An aspartate juts from a helix of the target, a bacterial HicB family antitoxin, close to where that helix lies against a β-strand. The binder is a nanobody, and residues are numbered sequentially along each chain rather than by an antibody scheme. Every structure and outcome here is computed, and nothing about binding has been measured.

Target sequence: MKNYFEYKGYIGTVEFSAEDKIFFGKIQGINDLVTFEGSSVDELEKSFQESVLDYLDTCVSLNKAPEKVFKGSFNVRISKELHQKTALLAFKKGLNLNDIVKEALNYIVKHEEVLG

Starting nanobody: QVQLVESGGGLVQAGGSLRLSCAASGFTVGIKGFAWFRRAPGKEREFVAAIFWYSGRTFYTDSVKGRFTISRDHAKNTVSLQMNSLRPEDTAVYYCAATDEFSYRRSESNYGYWGQGTRVTVSA

Structure prediction before any mutation:
Amino acid sequence: MKNYFEYKGYIGTVEFSAEDKIFFGKIQGINDLVTFEGSSVDELEKSFQESVLDYLDTCVSLNKAPEKVFKGSFNVRISKELHQKTALLAFKKGLNLNDIVKEALNYIVKHEEVLG
Amino acid sequence: QVQLVESGGGLVQAGGSLRLSCAASGFTVGIKGFAWFRRAPGKEREFVAAIFWYSGRTFYTDSVKGRFTISRDHAKNTVSLQMNSLRPEDTAVYYCAATDEFSYRRSESNYGYWGQGTRVTVSA
Repeated sequence: MKNYFEYKGYIGTVEFSAEDKIFFGKIQGINDLVTFEGSSVDELEKSFQESVLDYLDTCVSLNKAPEKVFKGSFNVRISKELHQKTALLAFKKGLNLNDIVKEALNYIVKHEEVLG
Repeated sequence: QVQLVESGGGLVQAGGSLRLSCAASGFTVGIKGFAWFRRAPGKEREFVAAIFWYSGRTFYTDSVKGRFTISRDHAKNTVSLQMNSLRPEDTAVYYCAATDEFSYRRSESNYGYWGQGTRVTVSA
């Protein structure tokens, strides 16, 4: 079940205002405030996509790099034992630790069943 | 420091047309959207139309769709509202508003900069 929209690498939230009787949302995970609204879910999704395009066009016009939700890096915390085993495996294979983690994440994304 | 000045209001007969203009001056670099709101006598101010400054995408309240057209002119730093097929219920003070956020919500709270308004009177 999804309660968000995705378009061009951006995540848009879905909310409802009972007082105003309108759906609204914002782009999540960036500091720039980008909002959108619609009177139906379909209209809200279209509005989200148009807001993403407008955000990108505005960034170009202002010579501003658009903020990205997914930068390709993040921090994880793992046990000392897993860290040691993973580092030793990387050494055995002539890879760095980052290479091992990338392969593991890629496998999980393609094999969701291992998560239950 | 952003200043908005409306012009083009006046008296017009029902079925007629008017074109409102909003000139933006001062430090306008961060402005991303403009809107027109109106306040009829004895009523709260209501949303009329909005335009994204860079993309040109527009939004209208239902009661003016097909009759009003919002537009922008980058060279003149102006936003215009062409009002056709005017009705007595369109009588109001019309306000230009601007926002430095990537937003086109209809709420007044989305807009941080406001003009003083221009009066439009539509006679029966």

That aspartate is the target's D54. Each mutant is made from, and compared with, the best design so far, called the template. The first template is the starting nanobody, which has no reliable placement on the target.

## Mutant 1: position 55

S to D at position 55, in the binder's CDR2, is predicted to be damaging. A small neutral side chain gains a negative charge, but neither version docks convincingly, so no contact explains the result. The template keeps S55.

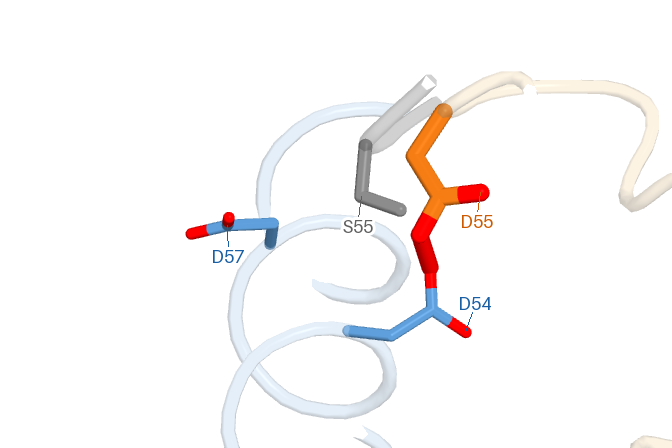
S to D at binder position 55, with the old side chain in gray, the new one in orange, and target D54 and D57 in blue. Throughout, dashed lines are the polar contacts of just the one model drawn; some don't hold up in repeat predictions, and the text doesn't count them.

## Mutant 2: positions 54, 55 and 102

With Y to F at position 54 and S to R at position 55 in CDR2, plus F to L at position 102 in CDR3, predicted binding is weaker. CDR2 loses two hydroxyls and gains a positive charge, while CDR3 loses a ring. The pose remains uncertain, and the set is dropped.

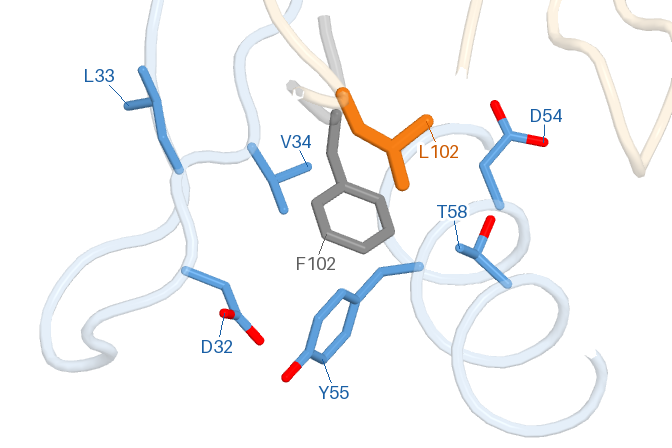
F to L at binder position 102, with target L33, V34, D54 and Y55.

## Mutant 3: positions 55, 102 and 105

Combining S to Y at position 55, F to V at position 102 and R to Y at position 105 is predicted to be damaging. Redistributing aromatic rings across CDR2 and CDR3 yields no dependable interface to interpret, and the template stands.

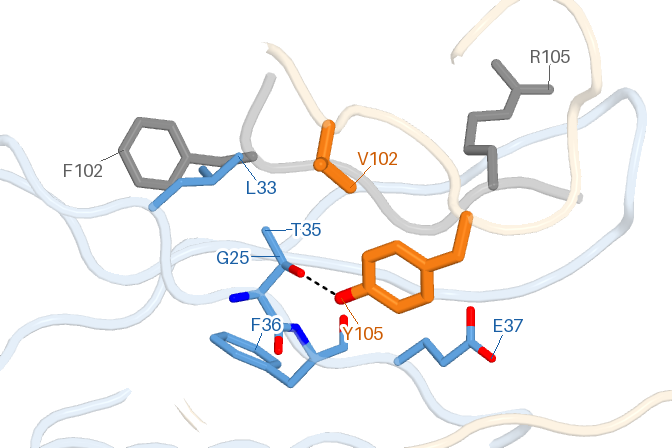
F to V at position 102 and R to Y at position 105, with the old binder overlaid on the new pose near target L33, T35, F36 and E37.

## Mutant 4: positions 52, 54 and 102

F to L at position 52, Y to R at position 54 and F to Y at position 102 together give weaker predicted binding. CDR2 gives up two rings and CDR3 gains a hydroxyl, but without a settled pose the cause is unknown. None is kept.

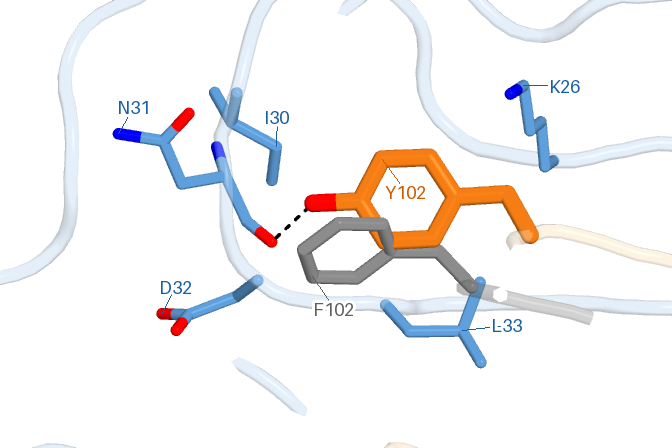
F to Y at position 102, with the old binder overlaid on the new pose near target K26, I30, N31, D32 and L33.

## Mutant 5: position 57

R to Y at position 57 is predicted to be damaging. A neutral ring replaces a flexible, positive side chain in CDR2. Neither design has trustworthy contacts to compare, and the binder keeps R57.

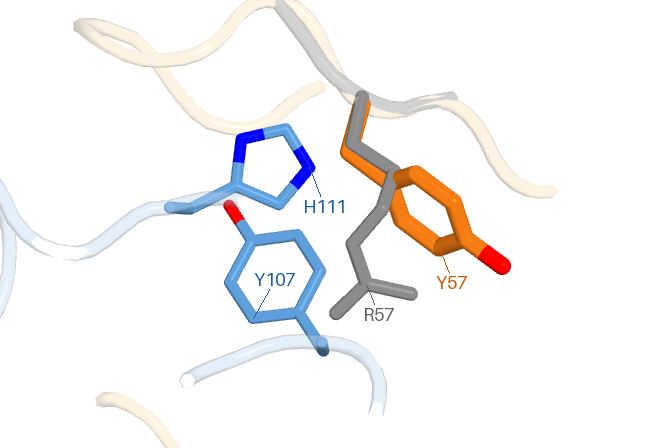
R to Y at position 57, with the old binder overlaid on the new pose near target Y107 and H111.

## Mutant 6: positions 54, 102 and 103

For Y to H at position 54, F to N at position 102 and S to Q at position 103, predicted binding is weaker. These more polar loops still find no definite seat, so the starting nanobody remains the template.

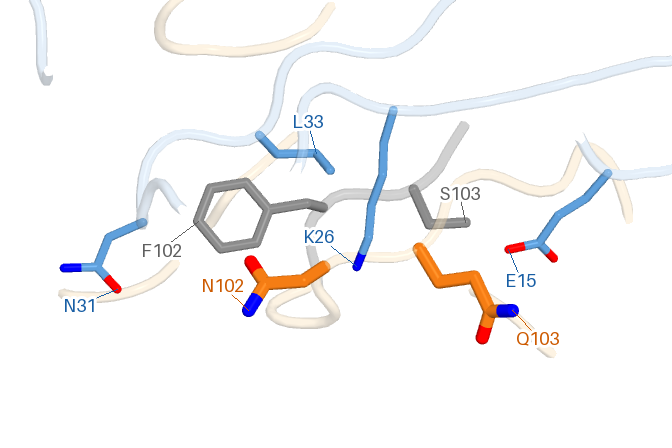
F to N at position 102 and S to Q at position 103, with the old binder overlaid on the new pose near target E15, K26, N31 and L33.

## Mutant 7: positions 52, 101 and 102

The combination of F to I at position 52, E to I at position 101 and F to L at position 102 is predicted to be advantageous. A defined interface now appears. The binder's I52 rests against target D54, and its I101 against target L33. Binder L102 makes backbone-to-backbone hydrogen bonds with target L33 and T35, and nestles against target V34, D54 and Y55.

CDR3 thus pairs with the edge of the target's strand. Aliphatic side chains may fit here better than rings, and removing a glutamate plausibly eases the approach to an acidic surface. No single substitution can take the credit, and L102 also appears in mutant 2 without a gain. All three enter the template.

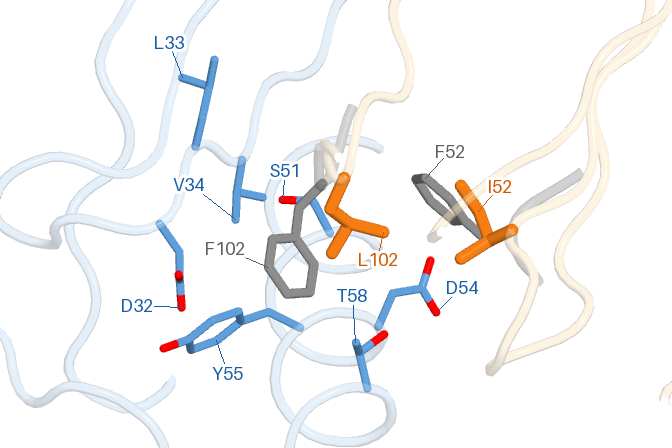
F to L at binder position 102 and F to I at position 52, with target L33, V34, D54 and Y55.

## Mutant 8: position 103

S to P at position 103 is predicted to be severely damaging. The binder's S103 hydrogen bonds to target T35, whereas the mutant has no clear placement. Proline lacks both a hydroxyl and a backbone NH, and its ring probably distorts the paired stretch of CDR3. Serine stays.

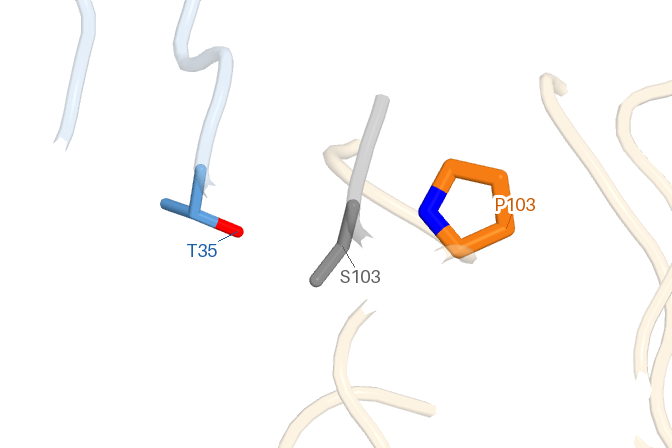
S to P at binder position 103, overlaid on the template's pose beside target T35.

## Mutant 9: position 32

K to Y at position 32, in CDR1, makes predicted binding weaker. The lysine lies against target T58, and with tyrosine the docking becomes uncertain. A rigid ring may not fit where a flexible chain does, so the binder retains K32.

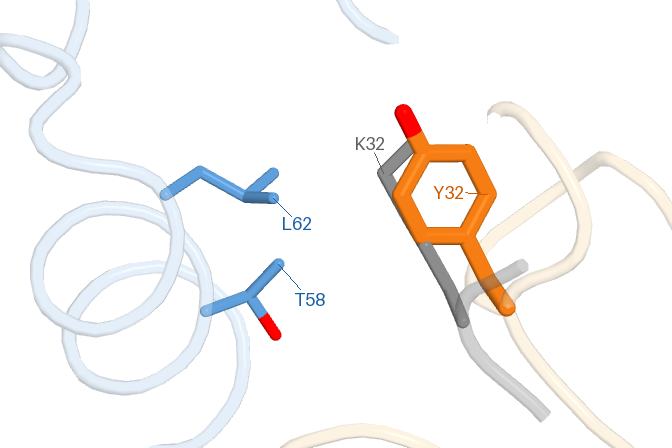
K to Y at binder position 32, with target T58 and L62.

## Mutant 10: position 106

After R to Y at position 106, predicted binding is much weaker. The template's R106 forms a salt bridge with target E37, while the mutant lacks a reliable pose. Losing a long, positive side chain beside this acid is a likely cause, and the substitution is discarded.

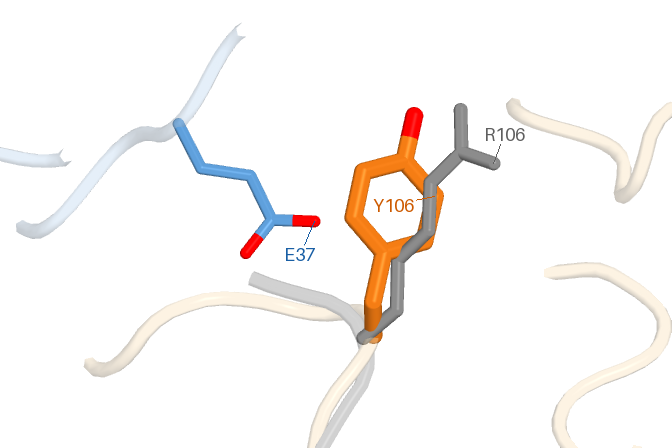
R to Y at binder position 106, overlaid on the template's pose beside target E37.

## Mutant 11: position 55

S to G at position 55 is predicted to be highly damaging. The binder's S55 touches target D54 and hydrogen bonds to it. Glycine removes the hydroxyl and may loosen CDR2, either of which could explain why the pose is no longer defined. The template is unchanged.

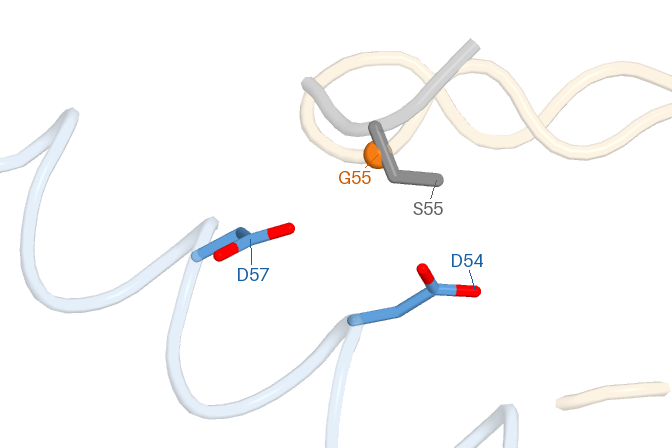
S to G at binder position 55, overlaid on the template's pose beside target D54 and D57.

## Mutant 12: positions 54, 102 and 106

Y to R at position 54, L to Y at position 102 and R to P at position 106 leave predicted binding far weaker. In the template, binder Y54 covers target T58, S61 and L62, binder L102 sits between strand and helix, and binder R106 pairs with target E37. The mutant alters all three and has no convincing placement, so the blame cannot be divided. None is carried forward.

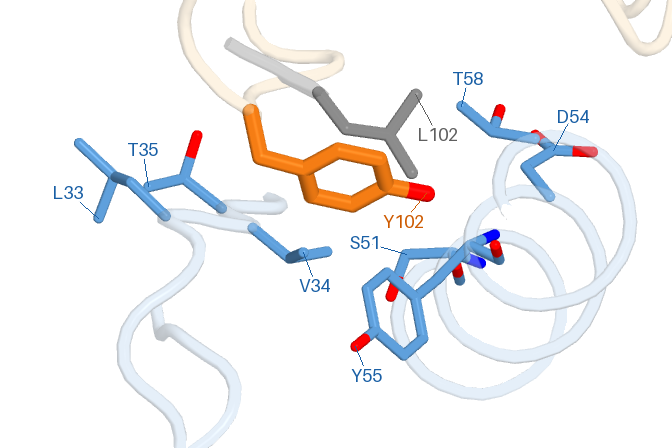
L to Y at binder position 102, overlaid on the template's pose among target L33, V34, T35, D54 and Y55.

## Mutant 13: positions 102, 103 and 110

Together, L to M at position 102, S to T at position 103 and N to H at position 110 are predicted to be damaging. The template's L102 and S103 hold the target strand, while its N110 only grazes target T35. The mutant's pose is uncertain and the set is rejected. The strand contact may be sensitive even to conservative changes, though the histidine could also be responsible.

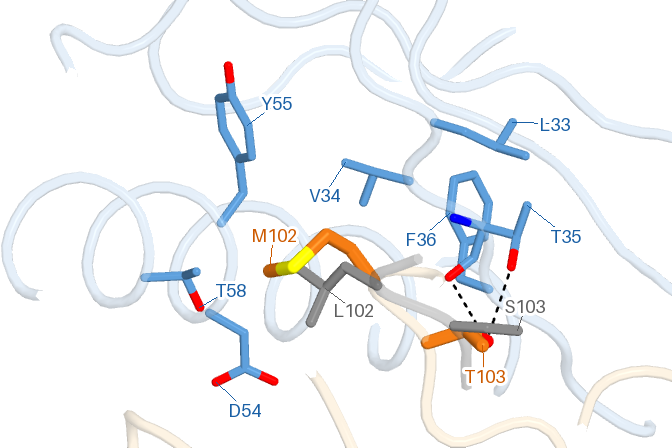
L to M at binder position 102 and S to T at position 103, with target L33, V34, T35 and Y55.

## Mutant 14: position 106

R to G at position 106 gives weaker predicted binding. Glycine cannot form the salt bridge to target E37, and the docking again becomes unreliable. Since both a large and a tiny neutral replacement do worse, arginine's charge or reach probably matters. It stays.

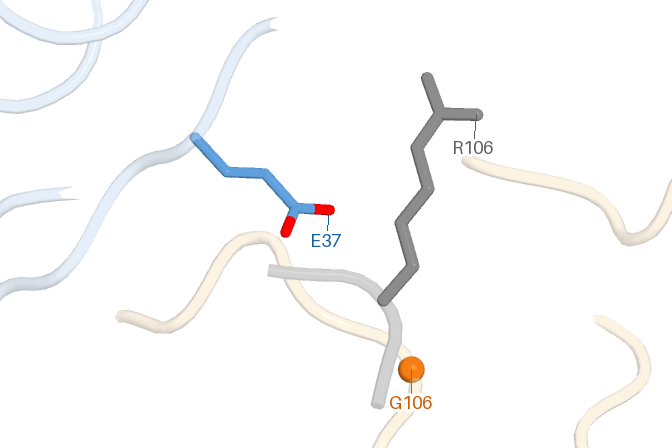
R to G at binder position 106, with target E37.

## Mutant 15: position 101

I to R at position 101 is predicted to be very damaging. Isoleucine gives target L33 a hydrophobic partner, whereas arginine leaves no settled pose. This patch seems to disfavor charge, consistent with the uncertain docking of every design carrying E101. The binder keeps I101.

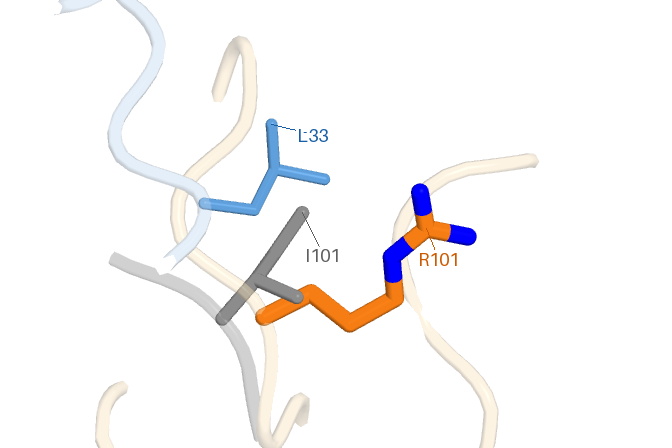
I to R at binder position 101, overlaid on the template's pose beside target L33.

## Mutant 16: position 104

With Y to R at position 104, predicted binding is much stronger. The tyrosine lies against target F36, E50, S51 and D54, hydrogen bonding to D54 and the backbone of E50. Arginine preserves the backbone pairing with target T35 and the packing against F36, E50 and S51, and forms salt bridges with both E50 and D54. A positive group between two acids a helical turn apart probably suits them better than a neutral hydroxyl.

CDR2 gains contacts too: binder S55 now touches target D57, and binder R57 leans on target L53 and forms a salt bridge with target D57. This mutant becomes the template.

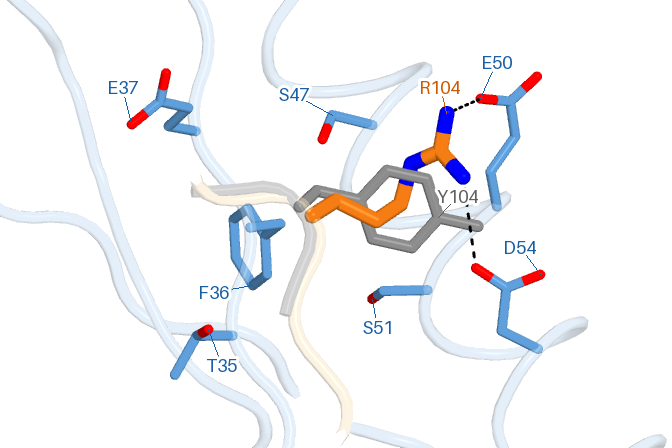
Y to R at binder position 104, with target T35, F36, E50, S51 and D54.

## Mutant 17: position 55

On the new template, S to D at position 55 is predicted to be severely damaging. The serine hydrogen bonds to target D54 and touches both D54 and D57. A carboxylate here would probably repel both acids, and the mutant has no dependable pose. Serine is retained.

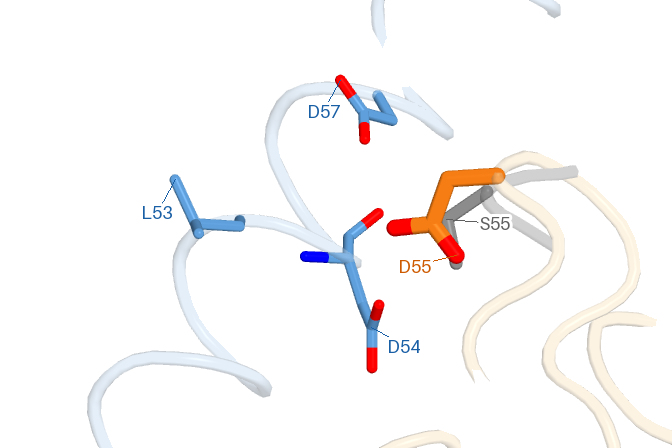
S to D at binder position 55, overlaid on the template's pose beside target L53, D54 and D57.

## Mutant 18: position 29

V to D at position 29, in CDR1, is predicted to be highly advantageous. Valine only brushes target L62, and aspartate makes no persistent target contact. Elsewhere, binder R57 stops packing against target D54, and binder R106 loses its salt bridge with target E37, so that bridge appears dispensable here. The contacts do not explain the gain. The substitution is kept.

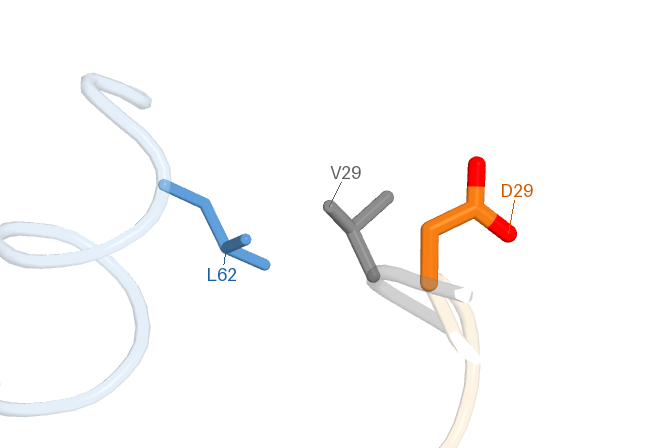
V to D at binder position 29, with target L62.

## What the target asks of a binder

The best design is mutant 18, which carries D29, I52, I101, L102 and R104. Its modelled interface is well defined, and its predicted binding is far stronger than that of the starting nanobody.

Final sequence: QVQLVESGGGLVQAGGSLRLSCAASGFTDGIKGFAWFRRAPGKEREFVAAIIWYSGRTFYTDSVKGRFTISRDHAKNTVSLQMNSLRPEDTAVYYCAATDILSRRRSESNYGYWGQGTRVTVSA

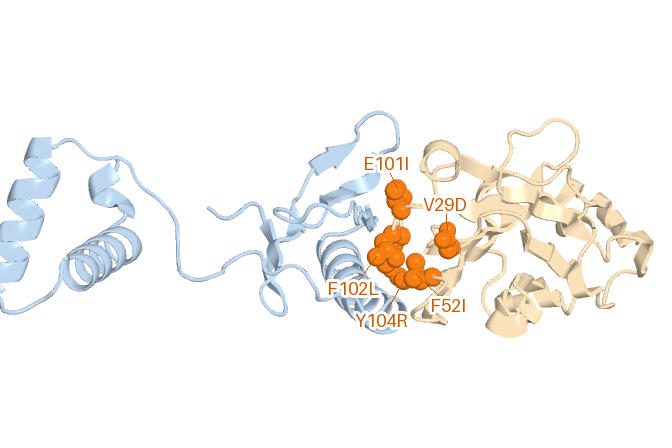
The final complex, with the target in pale blue, the binder in pale orange, and side chains that differ from the start as orange spheres.

The predictions favor a CDR3 whose backbone pairs with target L33 and T35. Along it, they favor aliphatic side chains at binder positions 101 and 102, serine at 103, and an arginine at 104 that reaches target E50 and D54. The binder's R105 forms a salt bridge with target E37, and its R106 rests against the same acid.

Along the target helix, the favored binder offers I52, the small hydrogen bond donor S55 and the positive R57 to the acidic patch around target D54 and D57. Its K32 and Y54 cover the region around target T58. Aspartate is favored at binder position 29, for reasons the interface does not reveal.

The predictions argue against aspartate or glycine at binder position 55, charge at 101, proline at 103, tyrosine at 32, and giving up the arginine at 106.